Scientist: The starting design is a nanobody against a thioredoxin domain-containing protein from Siphonobacter, possibly just one domain of it.

Target: MKAFEIVGPSQNLESVIRPVLLVFFGEAPAKALAGLVQKVKEEMERIRRGPVDVLGIESLYHPEVVRSFNVTIFPAFVLVEQGMERWRYEGMLNPEQLETALATPS

Nanobody: QVKLEESGGGLVQAGGSLRLSCAASGSTDRIGLMGWFRQAPGKEREFVADIILPLERTYYADSVKGRFTIYRDNYKNTVYLQMNSLKPEDTAVYYCNAQLGNVPGIYWGQGTQVTVSS

This is the structural model for those sequences.
Amino acid sequence: MKAFEIVGPSQNLESVIRPVLLVFFGEAPAKALAGLVQKVKEEMERIRRGPVDVLGIESLYHPEVVRSFNVTIFPAFVLVEQGMERWRYEGMLNPEQLETALATPS
Amino acid sequence: QVKLEESGGGLVQAGGSLRLSCAASGSTDRIGLMGWFRQAPGKEREFVADIILPLERTYYADSVKGRFTIYRDNYKNTVYLQMNSLKPEDTAVYYCNAQLGNVPGIYWGQGTQVTVSS
């Protein structure tokens, strides 16, 4: 492949079609929620029958990301697939309630 | 486990341009967010630009919109900050940061000095 940037949707096809779960952390340390986040990832992968990438966002360091997603309650969980927000939950999310939460239109 | 190395800083006249680079090395498999901050003497460190790599979405502080562009190299964990129409107010130490996608925490580079003379 040539060295310069390939523009267009095809070069990162796996990353474009894989959902990304954005997890917005507030002032509480992200480590305190790591176990919860891992359980949410695993349950979401089970329900959706496919892989889900997780990206934790330290909101104090990324204010424009927080503004762009209009996040106001932390922690927040935002699922993005194919460039579109598919689902969100703002607040503490119980993994056992995830299937019901995913069925609710955002 | 991730090291960030900034380069490309220097002295430039107002109206000029510089391109900063941030190369990430080490356990870089899951870097999901990279960005730039800056700190002028006597001021708090402030946000400049972010890129969410899996989404390829970019974000800018209002003070740099239209003048600065963040972008990445698809083959490397390297991001660039193209800085055009530089002003003396842009004088600062510029820091790269990175977050791993599945590991909490933020990694910072050592900083590179940008000085814009009037």

How does it sit?

Colleague: The structures and binding effects are all predictions, obtained by scoring computer-modelled interfaces. Numbering is sequential along each chain, not by an antibody scheme. The nanobody's framework residues F37 and W108 meet target Y61, and F47 meets target P63 and E64. CDR2 covers target H62 and the helix after it, while CDR3 reaches target G56 and E58.

Scientist: The opening round tries R30S+E56D+Q99N. What do the old residues touch?

Colleague: R30 forms a salt bridge with target D53 but lies near the like-charged target R18. E56 has no steady partner, and Q99 hydrogen-bonds to target H62 and the E58 backbone. The variant is superior by the score and becomes the best design so far. The pose shifts, S30 and D56 make no lasting contact, and N99 keeps both bonds while nestling against H62. Relief of repulsion may help, but no single mutation can take the credit.

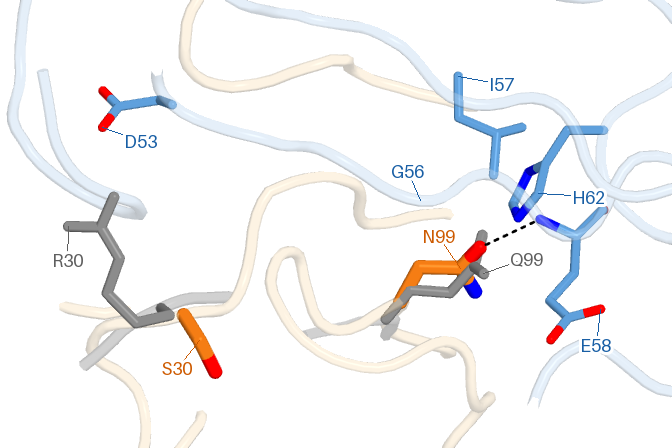
Q99N and R30S near target D53, E58 and H62, with old side chains gray, new ones orange and target residues blue. Only one of the repeated predictions is pictured each time, with dashes for its possible hydrogen bonds; the text counts only contacts that most of the models share.

Scientist: What about D50L+N97T on top of that?

Colleague: D50 rests against target H62 and hydrogen-bonds to it, while N97 only grazes it. By the score, the pair is far inferior and is dropped. No reliable pose emerges. Leucine's side chain cannot make that hydrogen bond, a plausible cause, though N97T could contribute.

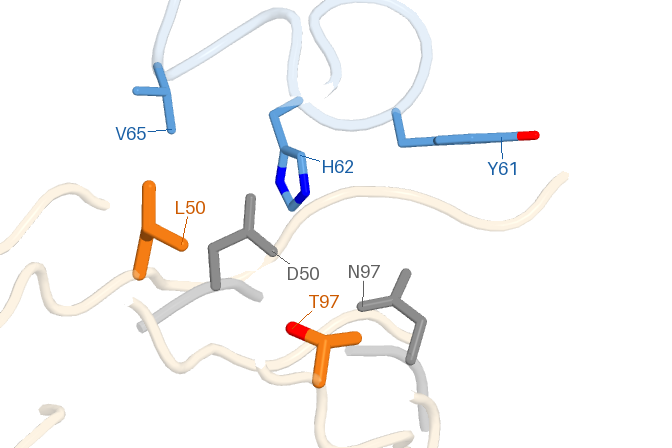
D50L and N97T near target Y61, H62 and V65.

Scientist: And G101K, in CDR3?

Colleague: G101 makes a backbone hydrogen bond with target G56. Lysine is superior by the score and is kept. The pose shifts and K101 forms a salt bridge with target D53. Its neighbor N102 now hydrogen-bonds to D53 and the target V54 backbone, while P104 leaves target F25 and A30. Pairing the charge and securing the strand's edge probably outweigh that loss.

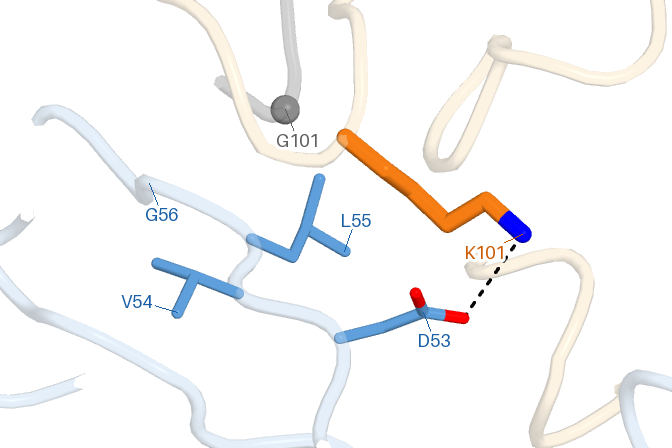
G101K beside target D53, V54, L55 and G56.

Scientist: How does Y59R fare?

Colleague: Y59 lies across the target helix at E64, V65 and S68. The score rates arginine inferior, so tyrosine stays. R59 still touches E64 and hydrogen-bonds to S68, but loses V65. In the shifted pose, CDR2 gains contacts with target F69, while F47 leaves target P63. A flat ring may cover this helix better than a flexible, charged chain.

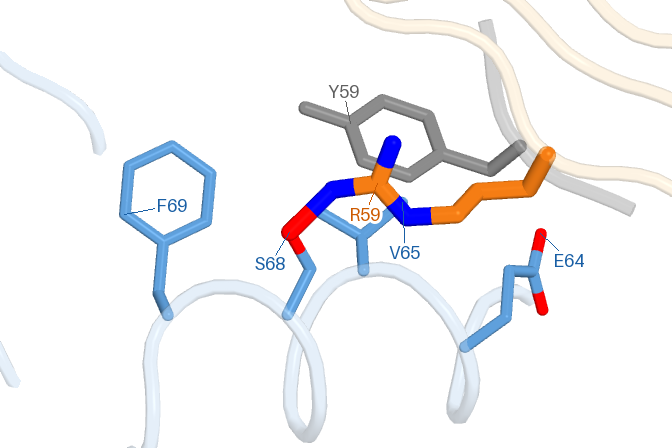
Y59R against target E64, V65, S68 and F69.

Scientist: Next is Y59F+N99T.

Colleague: Y59 has those same helix contacts, and N99 now hydrogen-bonds to target H62 and the G56 backbone. This pair is superior by the score, making it the best design so far. F59 keeps all three helix contacts without the hydroxyl, T99 settles against target L55, and the nanobody's R57 reaches target F69. Nonpolar contact may be worth more than the lost bonds, though this round cannot separate the mutations.

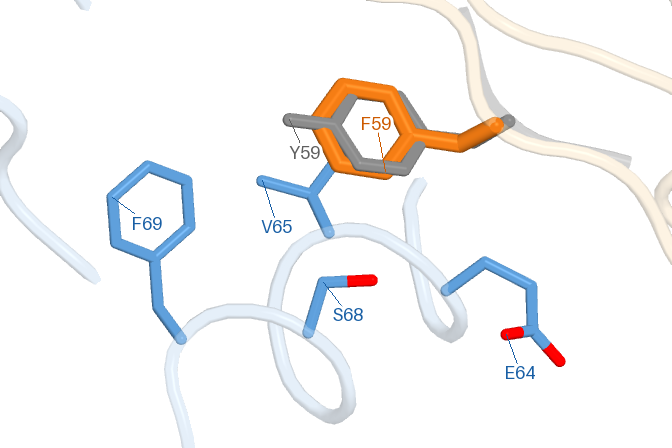
Y59F beside target E64, V65, S68 and F69.

Scientist: What happens with T99S+K101N?

Colleague: T99 leans on target L55, and K101 pairs with target D53. The result is inferior by the score and is set aside. S99 only brushes target L55 and H62, and N101 touches D53 without a salt bridge. Losing either the methyl group or the charge could explain it.

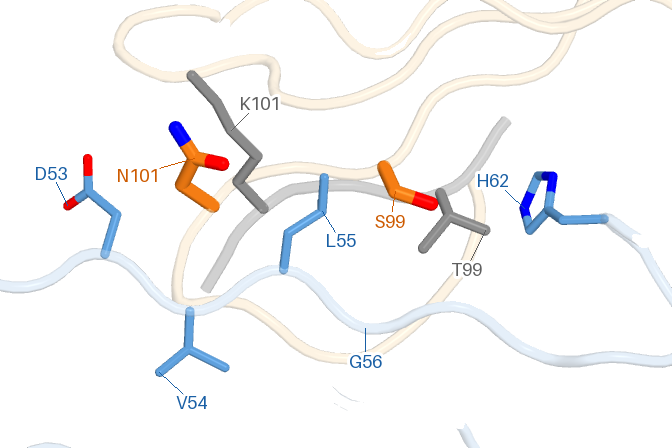
K101N and T99S near target D53, L55 and H62.

Scientist: And G32F, in CDR1?

Colleague: G32 makes only glancing contact with target L55. The score is essentially unchanged, so glycine stays. F32 reaches target V20, D53 and L55, but K101 now lies near the positive target R18. Repulsion may offset the added contact.

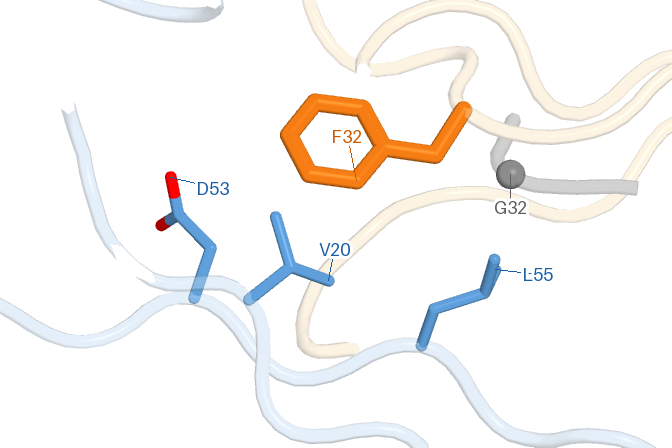
G32F beside target V20, D53 and L55.

Scientist: How about D50E+I52T+F59L?

Colleague: All three touch target V65. D50 also bonds to target H62, and F59 covers target E64 and S68. The score puts this variant far below the best design so far, and it is discarded. It has no dependable pose to inspect. Altering three neighbors of V65 may spoil the fit, but I cannot single one out.

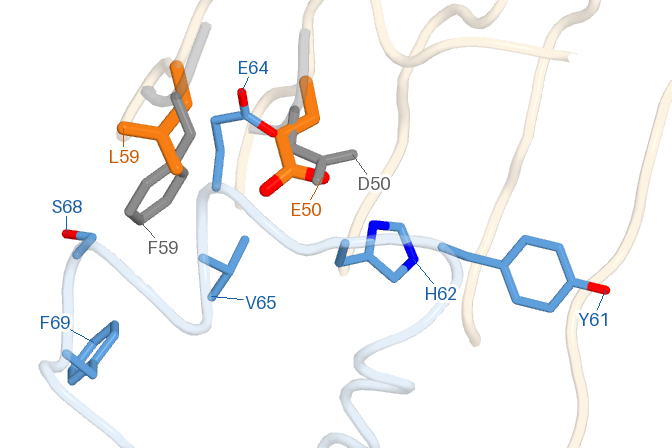
F59L and D50E near target H62, E64, V65 and S68.

Scientist: What does T99M do?

Colleague: It replaces the threonine resting on target L55. Methionine is far inferior by the score and is rejected. M99 contacts target H62 instead, and D50 loses target V65. The longer chain probably crowds the area around H62, so being nonpolar does not seem to be enough.

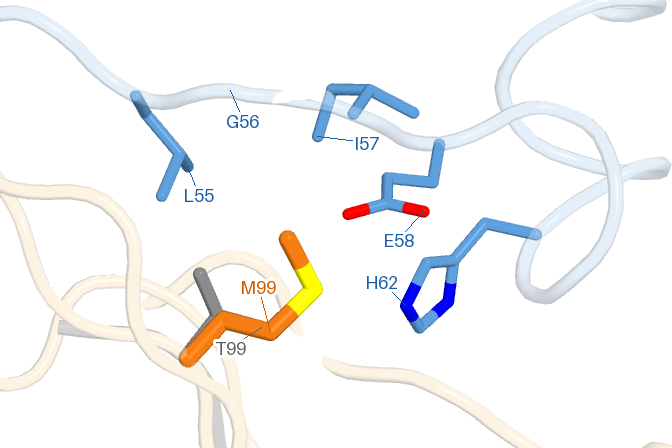
T99M near target L55, G56 and H62.

Scientist: And D50H?

Colleague: D50 hydrogen-bonds to target H62 and touches target V65. By the score, histidine is far inferior, so aspartate remains. H50 still touches H62 but bonds to target E64 instead. The pose shifts, separating F47 from target P63 and breaking a salt bridge between the nanobody's D62 and target R67. This lone mutation suggests that H62 needs a compact hydrogen-bond partner here.

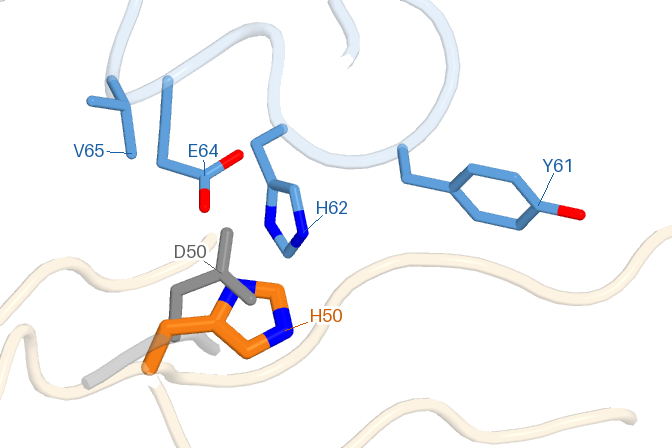
D50H among target Y61, H62, E64 and V65.

Scientist: Now N102H+I106L.

Colleague: N102 hydrogen-bonds to target D53 and the V54 backbone, and I106 rests on target Y61. The pair proves inferior by the score and is not kept. H102 retains the V54 bonds and touches target K41 and D53, but loses the hydrogen bond to D53. L106 still meets Y61. The missing bond is a likely cause, although leucine's shape may matter too.

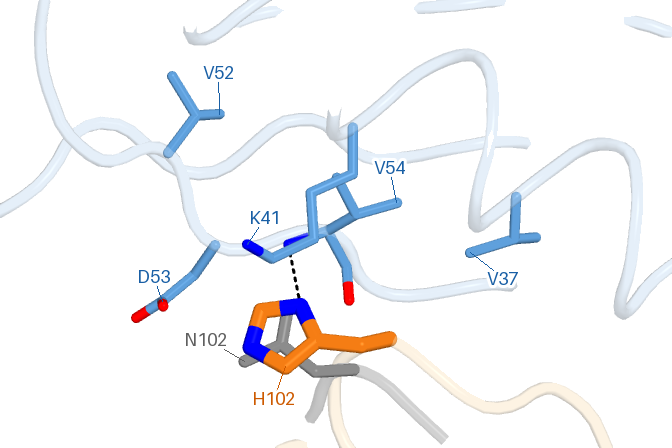
N102H near target K41, D53 and V54.

Scientist: What comes of P54V+R57H+F59K?

Colleague: P54 touches target V20, R57 lies against target F69, and F59 spans the helix. Together they are far inferior by the score and are dropped. Each replacement keeps its partners and H57 adds a bond to target S68, though D50 loses target V65. The contacts do little to explain so large a fall.

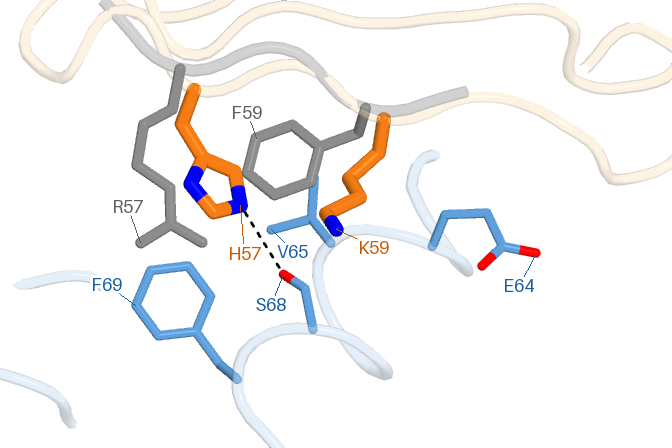
F59K and R57H against target E64, V65, S68 and F69.

Scientist: And L33I+F59M?

Colleague: L33 touches target L55 and H62, and F59 covers target E64, V65 and S68. This variant is also far inferior by the score, so both originals stay. I33 keeps its partners, but M59 loses V65. The pose shifts and D50 is no longer snug against H62 or V65. Either the missing ring or isoleucine's different branching could disturb that cluster.

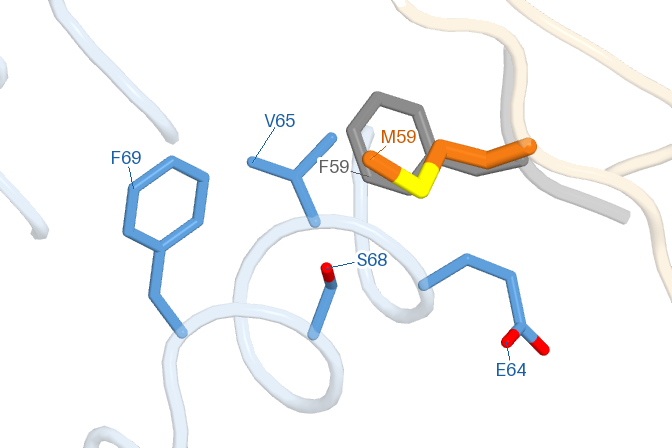
F59M beside target E64, V65, S68 and F69.

Scientist: What about T99N alone?

Colleague: Again, T99 sits against target L55. The score finds asparagine inferior, so threonine is retained. N99 trades that contact for a hydrogen bond to the target G56 backbone. This isolates half of the earlier Y59F+N99T pair, and suggests that a compact fit against L55 is worth more than the bond.

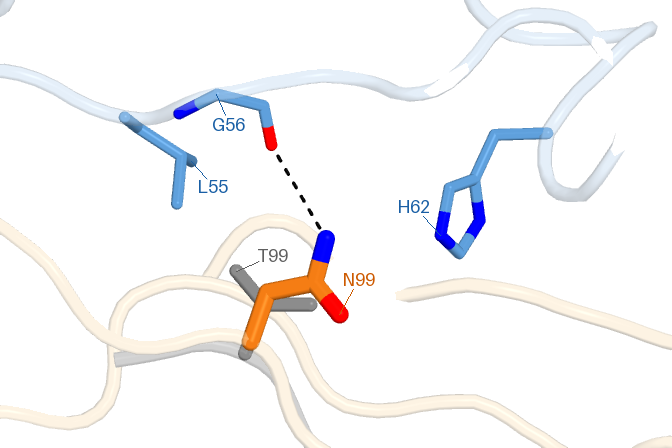
T99N near target L55, G56 and H62.

Scientist: How does G32F+L55I+F59Y compare?

Colleague: G32 skims target L55, the nanobody's own L55 touches target V80, and F59 lies on the helix. The combination is inferior by the score and is left behind. F32 makes the same contacts as before, and K101 again nears target R18. I55 and Y59 keep their partners, but R57 loses target F69. Since G32F alone is about neutral, the other two are likelier causes.

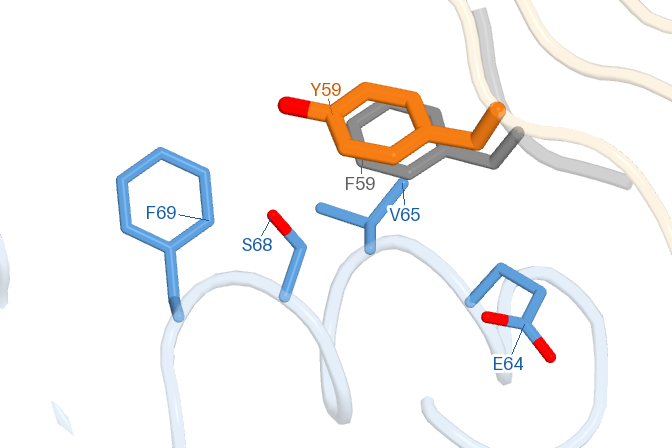
F59Y against target E64, V65, S68 and F69.

Scientist: And L100T?

Colleague: L100 only lightly touches target V54 and L55. It ties with the best design so far by the score, and leucine stays. T100 just brushes target L55, and W108 loses target Y61. This side chain probably contributes little to the interface.

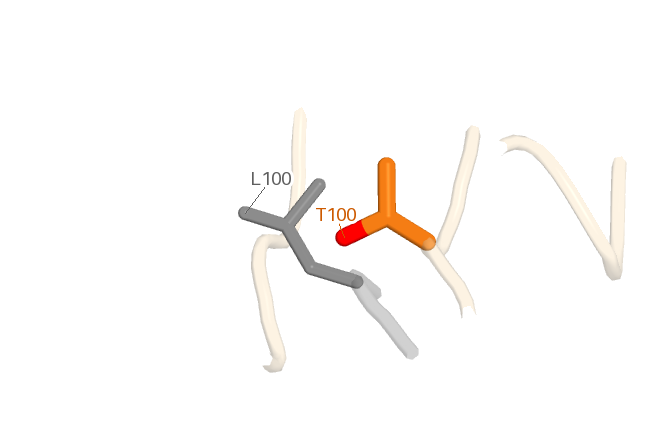
L100T, with no target residue close enough to be drawn.

Scientist: Then there is L33I+N102R.

Colleague: L33 meets target L55 and H62, while N102 bonds to target D53 and V54. By the score this is far inferior, and it is not adopted. I33 keeps its partners, but R102 has no stable contact. The pose shifts, bringing V103 to target F25 and A30 and loosening the fit of F47 and D50. Losing the strand bonds is a likely cause, but L33I appears in another large fall too.

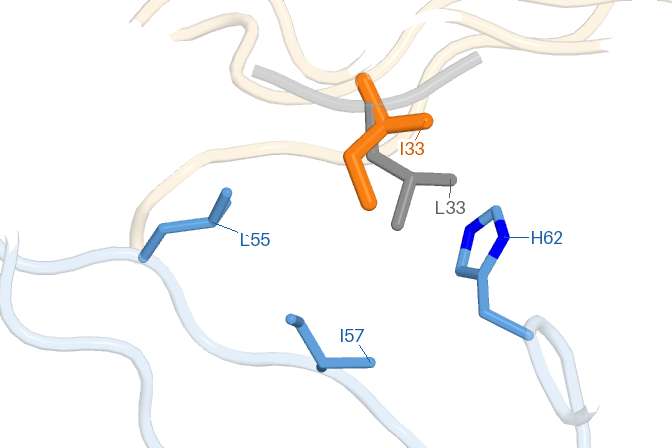
L33I near target L55, I57 and H62.

Scientist: Which design is best overall?

Colleague: The one carrying R30S+E56D+Y59F+Q99T+G101K. It is far superior to the start by the score, and its predicted interface is confident, though real binding is unknown.

Final design: QVKLEESGGGLVQAGGSLRLSCAASGSTDSIGLMGWFRQAPGKEREFVADIILPLDRTFYADSVKGRFTIYRDNYKNTVYLQMNSLKPEDTAVYYCNATLKNVPGIYWGQGTQVTVSS

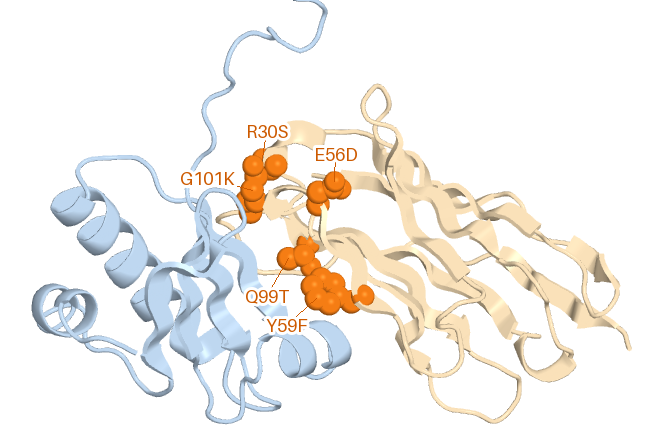
The final complex, with the target pale blue, the nanobody pale orange and side chains that differ from the start as orange spheres.

Scientist: So what does this target want from a binder?

Colleague: Along the target's D53 to L55 strand, the predictions favor lysine at nanobody position 101 for a salt bridge, asparagine at 102 for hydrogen bonds, and a compact threonine at 99. Around target H62 and V65, they favor aspartate at 50, flanked by L33 and I52, with an aromatic ring at 59, phenylalanine in the best design. Nonpolar F37, F47, I106 and W108 cover target Y61 and P63, although the framework positions are untested.

The predictions argue against histidine at 50, methionine or asparagine at 99, and arginine at 59. Other replacements at 33, 50, 59 and 102 also fare poorly, but only in combinations. Extra bulk at 32 brings no predicted gain, a reminder that more contact need not mean a better fit.